Designing a minibinder against an Actinomycetes cellulose binding domain-containing protein

Target sequence: MTNTSSSTVNGWTLGFSFPSGQQITNSWNANVTQSGSSVSARNVNYNGTIAPGASASFGFQGTHGGTNGAPTGWTLNGTACSS

Starting binder sequence: QRSKYLKKKNDAFWAAQIIGGGEVKQLEGEELEKNFEEFIEKLREVAKKSKSFKEFKKLIIKEGVPNKFYNEDFEELFEEEFEEVVKEKKKLLQ

Structure prediction before any mutation:
């Protein structure tokens, strides 16, 4: 039995790593910062509050060197999360 | 369909969904396209409130597109969406 407590997210920062040398060139619905393979995506003015049972989403565009591996190591507000 | 921006050559696209309770879901296919279409609808809402293309760009950067990632592809997209809204306004006034 999974006993989940739902809480409101008030401001989010999502972290992840690119495994294949990808470089972000554009994003929407998030303020994205990249340092090497590490990426941080912060909410924008209108999607930072996520009520229990709700969600927010963002997208981004980038380049790769021929291999486009999936992002790994997802964190939400510094806490490791499932993908 | 605004999906032409998702099909540009030389680029890969990703989207993710943040779910309350700490889960993150990577979006693909139709969900990725829906994510982008929702962004396009936001652009149109801002365009309806804007008196000029310059004001439109200023509001969009404030609300959802980081200034440092603004590029020629986004400029073209923004111009197209703003022009469509202007045309729709003119039709309503006829």

All structures and binding effects described here are computed, not measured.

1. The first mutant puts valine in place of binder Ala16, glutamate in place of Gln17, glutamine in place of Asn35 and methionine in place of Phe39. It is predicted to bind more tightly and becomes the incumbent, the design that subsequent mutants build on and are compared with. Val16 keeps the backbone pairing with target Phe58, and its branched side chain suits a strand. The longer Gln35 retains hydrogen bonds to target Trp28 and Ser57 while adding packing against Ser57 and Phe58. Glu17 still bonds to target Ser55, and Met39 still meets Trp28. The credit cannot be divided among them.

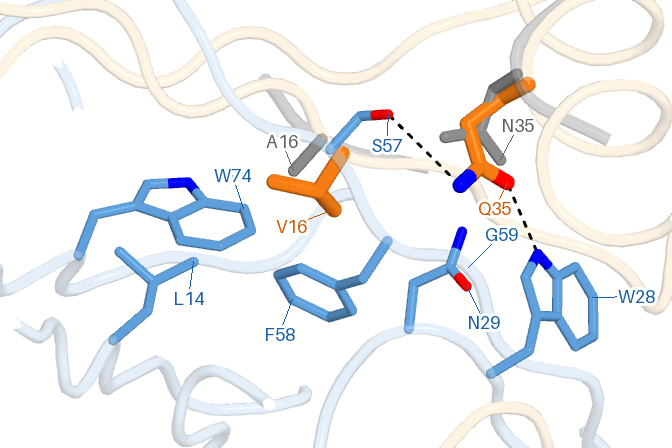
Valine for Ala16 and glutamine for Asn35 near target Trp28, Ser57 and Phe58, with old side chains gray, new ones orange and target residues blue. In every panel, a dashed line is a polar contact in that particular model; the discussion ignores those that don't recur across predictions.

2. Asparagine in place of Ala12, tryptophan in place of both Gln35 and Met39, and lysine in place of Gly64 together score far below the incumbent. No reliable complex emerges. Binder residues 35 and 39 both touch target Trp28 in the incumbent, so two bulky rings may overcrowd that spot.

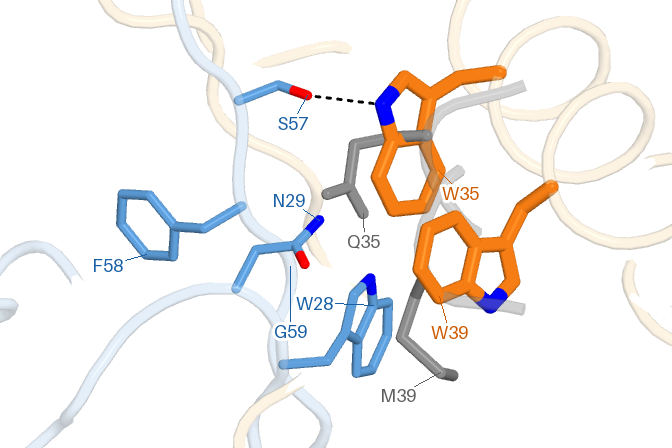
Tryptophan for Gln35 and Met39, with target Trp28, Asn29 and Ser57.

3. With glutamine in place of Glu63 and lysine in place of Asn71, predicted binding is essentially unchanged, and the incumbent stays. Binder residue 63 remains peripheral. Lys71 gains packing against target Thr25 and a backbone hydrogen bond to Asn26, so added contacts need not bring a benefit.

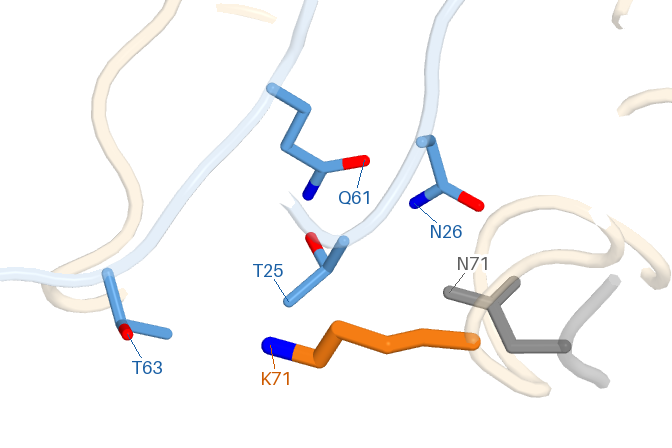
Lysine for Asn71 beside target Thr25 and Asn26.

4. Here proline stands in place of Ala12, glutamate in place of Gln35, aspartate in place of Asn71 and leucine in place of Lys90. The predicted effect is positive, and all four carry forward. Pro12 keeps the backbone bond to target Gly62, adds packing against His64 and Asn68, and may stiffen the binder's loop. Asp71 hydrogen-bonds to target Asn26 through backbone and side chain, where asparagine only grazed it. Glu35 adds a bond to target Asn29, while Leu90 makes no lasting contact.

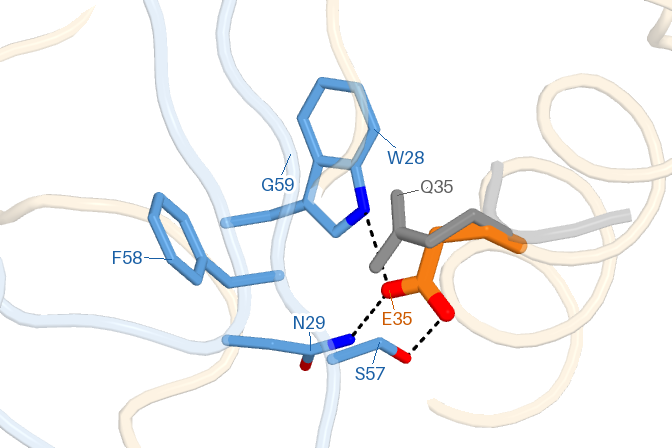
Glutamate for Gln35 among target Trp28, Asn29, Ser57 and Phe58.

5. A mutant with alanine in place of Pro12, valine in place of Glu17, arginine in place of Lys42 and glutamate in place of Asp71 is predicted to bind much more weakly. It has no dependable pose and is dropped. Valine cannot reproduce Glu17's side-chain bond to target Ser55, and the longer Glu71 may fit target Asn26 poorly. Alanine at binder position 12 served in earlier incumbents, so it is an unlikely sole cause.

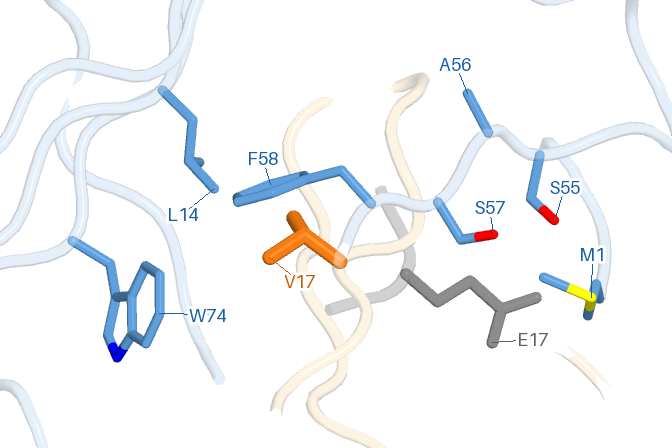
Valine for Glu17 near target Ser55 and Ser57, with the mutant laid onto the earlier design's pose.

6. For isoleucine in place of Leu27, arginine in place of both Lys42 and Asn67, and serine in place of Asp71, the predicted effect is strongly negative. The model finds no convincing placement. In the incumbent, Asn67 bonds to target Ser27 and the backbone of Val32, close-range work that may not suit a long arginine. This mutant and the previous one both introduce Arg42 and remove Asp71, so either could contribute.

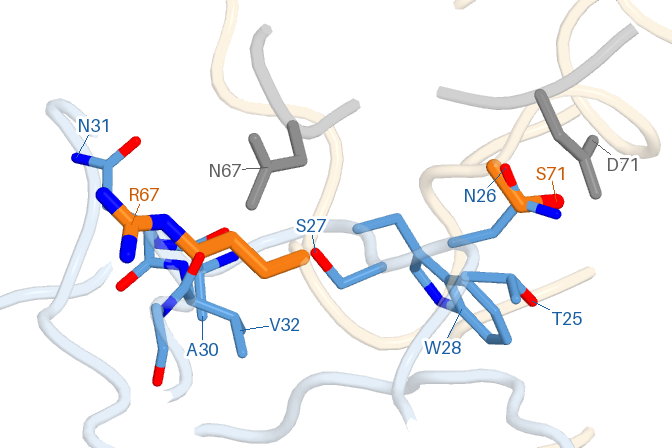
Arginine for Asn67 and serine for Asp71 near target Asn26, Ser27 and Val32, laid onto the earlier design's pose.

7. Proline in place of Gly21, with glutamine in place of Lys42, scores above the incumbent and replaces it. Glycine hardly reached the target, whereas the proline ring rests on its Ser5 and Val9. Nearby, binder Ile19 gains backbone pairing with target Asn3. Gln42 trades lysine's packing on target Tyr46 for hydrogen bonds to Tyr46 and Asn29, as suits an amide that both donates and accepts. Binder Glu35 loses its bond to target Trp28.

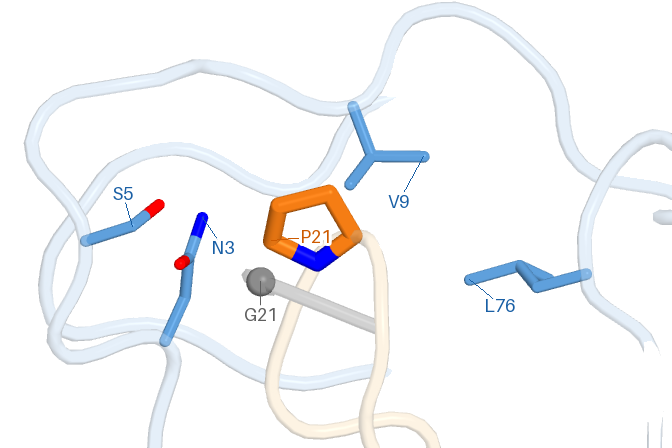
Proline for Gly21 beside target Asn3, Ser5 and Val9.

8. Tyrosine goes in place of Phe13, isoleucine in place of Glu35, and leucine in place of both Phe36 and Tyr70. The mutant scores far below the incumbent. Tyr13 and Leu36 still touch target Trp28, though leucine offers no aromatic face, and binder residue 70 stays marginal. Ile35 also meets Trp28 but gives up the hydrogen bond to target Ser57, and binder Val65 loses its pairing with Asn29. Greasy contact may be a poor exchange for these polar links.

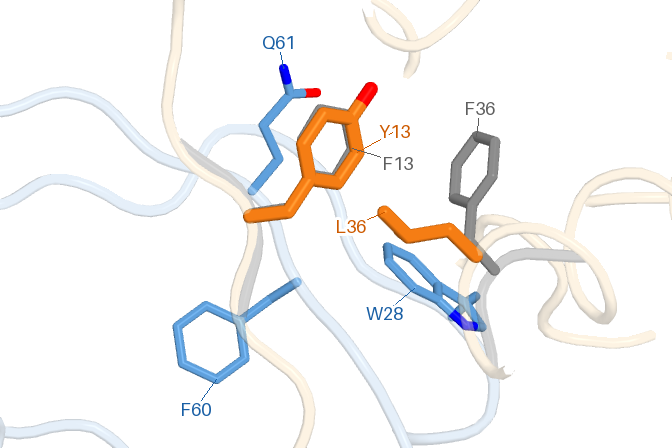
Tyrosine for Phe13 and leucine for Phe36, with target Trp28 and Gln61.

9. Predicted binding is much weaker with isoleucine in place of Pro12, aspartate in place of Glu23, alanine in place of Val24 and leucine in place of Asp71. No trustworthy pose is found. Val24, on the binder's second strand, covers target Leu14, Trp74 and Cys81, a hydrophobic patch that alanine probably underfills. Leucine also lacks Asp71's side-chain bond to target Asn26.

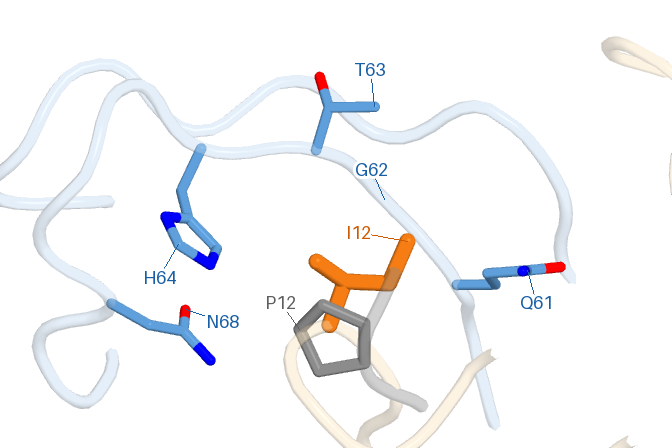
Isoleucine for Pro12 near target Gly62, His64 and Asn68.

10. Tyrosine in place of Val24, isoleucine in place of Gln26, methionine in place of Pro66 and asparagine in place of Phe74 give a large negative predicted effect. The complex cannot be modelled with confidence. Tyrosine may be too large for valine's site, and asparagine removes the binder ring that lay against target Asn26 and Trp28.

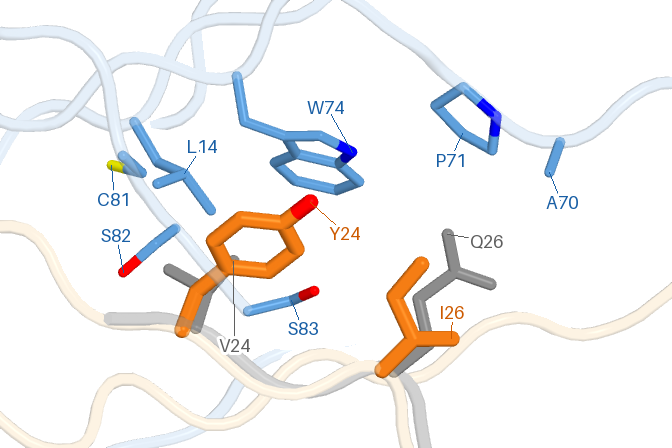
Tyrosine for Val24 and isoleucine for Gln26, with target Leu14, Pro71, Trp74 and Cys81.

11. With glutamate in place of Asp11 and tyrosine in place of Ile40, the mutant scores far below the incumbent and lacks a reliable pose. Binder Asp11 lies along target Gln61, Gly62 and Thr63, and glutamate preserves its charge. Ile40 has no steady target contact, so tyrosine might instead disturb the packing of the binder's own second helix.

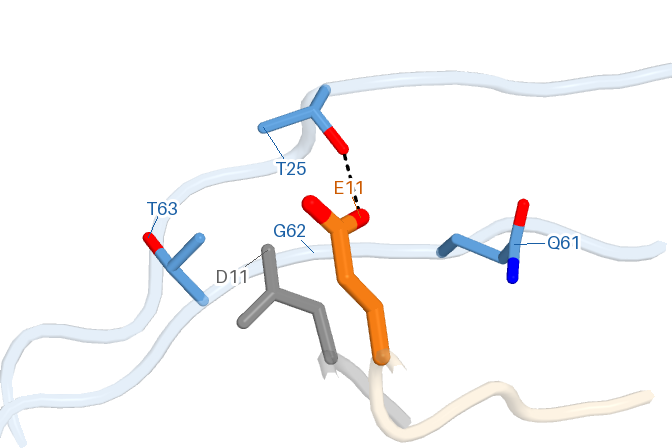
Glutamate for Asp11 beside target Gln61, Gly62 and Thr63.

12. Aspartate in place of Glu17, plus arginine in place of Lys25, is predicted to bind far more weakly. The shorter Asp17 loses target Ser55 and bonds to Ser57 instead, and both new residues touch target Met1. Reaching Ser55 may matter, as it might have with Val17, but these modest shifts do not fully explain the drop.

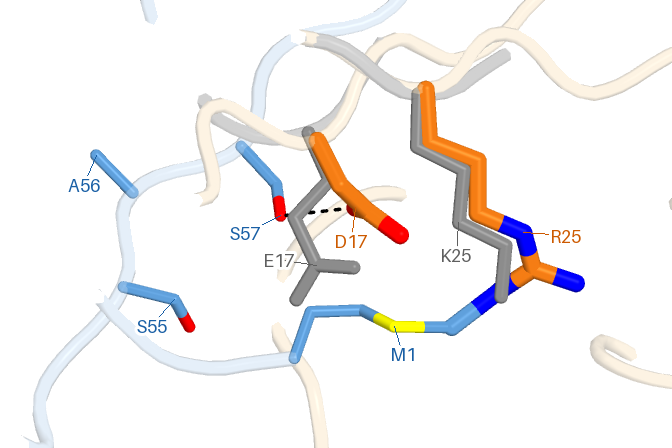
Aspartate for Glu17 and arginine for Lys25, with target Met1, Ser55 and Ser57.

13. This mutant has alanine in place of Ile19, lysine in place of Pro21, and glutamate in place of both Gln42 and Asp73. Its predicted effect is strongly negative. Ala19 loses target Thr2 and Asn3, Lys21 leaves Ser5 and Val9, and binder Gly22 releases target Ser82. Glu42 loses the bonds to target Asn29 and Tyr46, and Glu73 the bond to Gln61. Several anchors seem to loosen at once.

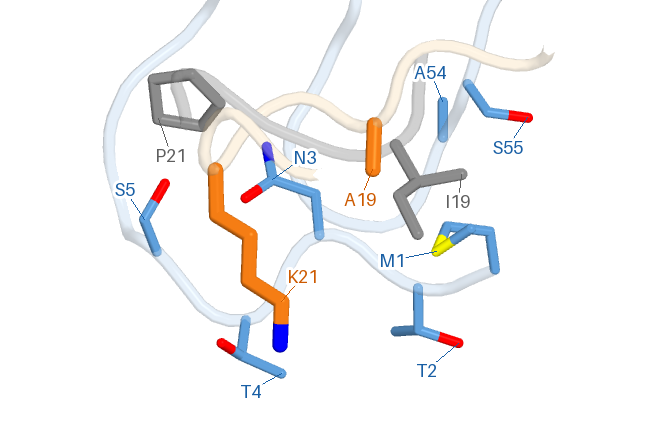
Alanine for Ile19 and lysine for Pro21 along target Met1 to Ser5.

14. Glutamine in place of Glu35, valine in place of Pro66, serine in place of Asn67 and asparagine in place of Phe69 yield a mutant predicted to bind more tightly. It becomes the incumbent. Glu35 had retained only its bond to target Ser57; Gln35 bonds to Trp28, Asn29 and Ser57 and packs against Phe58. The small Ser67 preserves the bonds to target Ser27, though not to Val32, while Val66 and Asn69 only brush the surface. Gln35 is a plausible source of the gain, but it is not tested alone.

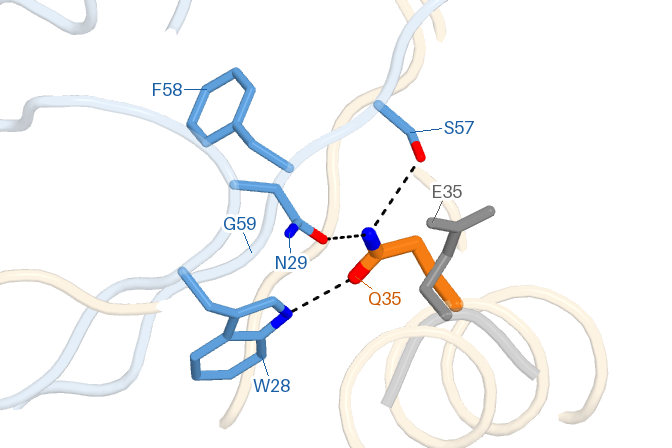
Glutamine for Glu35 among target Trp28, Asn29, Ser57 and Phe58.

15. Glutamate in place of Asp11 with valine in place of Phe13 scores level with the incumbent, which is retained. Glu11 keeps aspartate's packing and adds a backbone bond to target Gln61, while Val13 still touches Trp28 and Gln61. A ring thus seems dispensable at binder position 13. Tolerance of Glu11 also points toward Tyr40 as the problem in mutant 11, although the backgrounds differ.

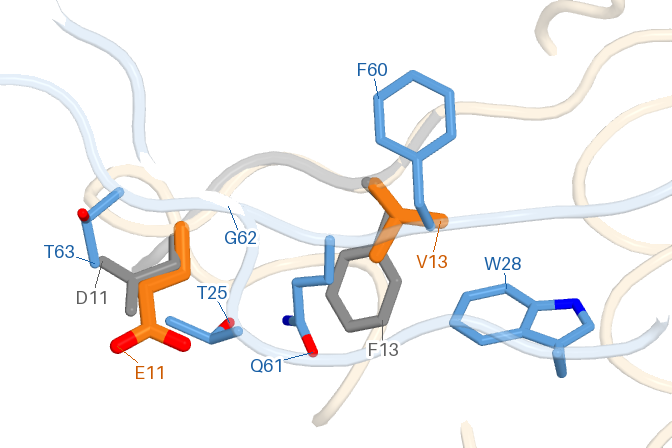
Glutamate for Asp11 and valine for Phe13, with target Trp28 and Gln61 to Thr63.

16. With methionine in place of Ala15, valine in place of Ile18, alanine in place of Val65 and tyrosine in place of Phe74, predicted binding is much weaker. Val18 keeps isoleucine's partners, target Trp12, Ile50 and Leu76, but may fill the space less well. Met15 gains target Phe58, Ala65 adds a backbone bond to Tyr46, and Tyr74 exchanges Asn26 for Gln61. Binder Val16 loses target Leu14, yet the contacts offer no clear explanation for so large a fall.

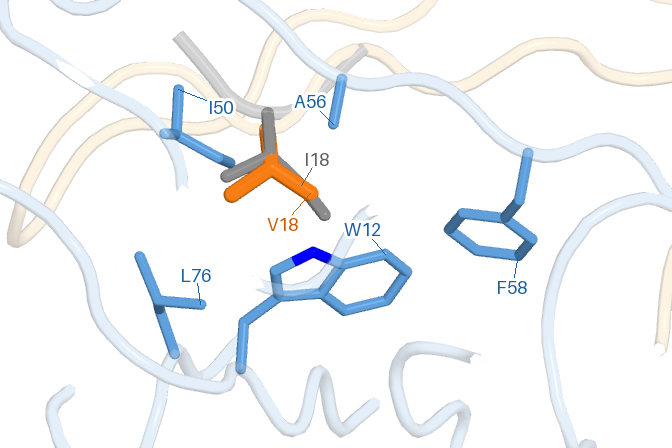
Valine for Ile18 among target Trp12, Ile50 and Leu76.

17. Serine in place of Asp11, proline in place of Ile19, glycine in place of Pro21 and alanine in place of Val24 score far below the incumbent. Proline has no backbone NH to donate, and binder residue 19 loses its pairing with target Asn3. Gly21 gives up target Ser5 and Val9, and Ser11 loses Thr63. Ala24 touches target Leu14 and Trp74 but loses Cys81, Ser83 and the pairing with Ser82. The binder's hold on both ends of the target chain appears to slip.

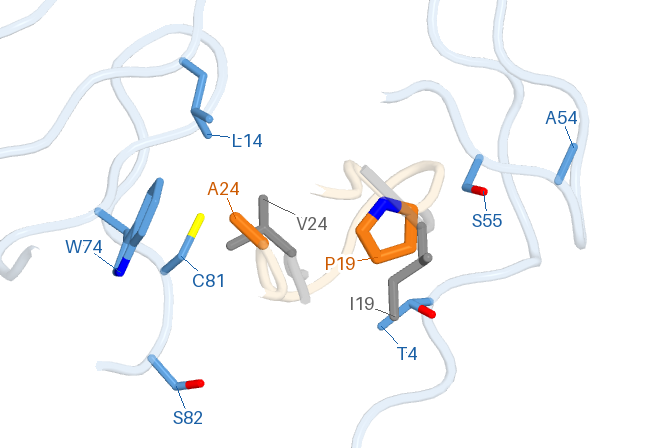
Proline for Ile19 and alanine for Val24, with target Thr4, Ala54, Trp74 and Cys81.

The best design is mutant 14, which accumulates the changes of mutants 1, 4, 7 and 14. It has a confidently modelled interface and is predicted to bind far more tightly than the start.

Its sequence: QRSKYLKKKNDPFWAVEIIGPGEVKQLEGEELEKQFEEMIEQLREVAKKSKSFKEFKKLIIKEGVVSKNYDEDFEELFEEEFEEVVKEKLKLLQ

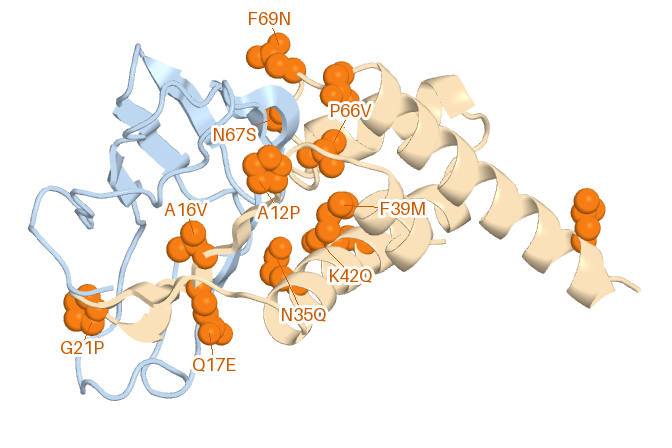
The whole final complex, with the target pale blue, the binder pale orange and side chains that differ from the start as orange spheres.

The predictions favor a binder that pairs backbone with this target's strand edge: binder Pro12, Trp14, Val16 and Ile18 with target Gly62, Phe60, Phe58 and Ala56. Binder Ile19 and Val24 add pairing with target Asn3 and Ser82. Branched hydrophobic side chains at 16, 18 and 24 cover the target patch that includes Trp12, Leu14, Ile50 and Trp74, and prolines suit loop positions 12 and 21.

Around target Trp28, the favored binder residues are Phe36, Met39 and Phe74, with hydrogen-bonding glutamines at 35 and 42 nearby. Binder Glu17 reaches target Ser55, while the short polar Ser67 and Asp71 suit target Ser27 and Asn26.

The predictions disfavor mutants that shrink binder residues 17, 18 or 19, resize 24, remove Pro21, make 35 hydrophobic, or put large side chains at 40 or 67. Because every mutant combines substitutions, each of these preferences is an inference.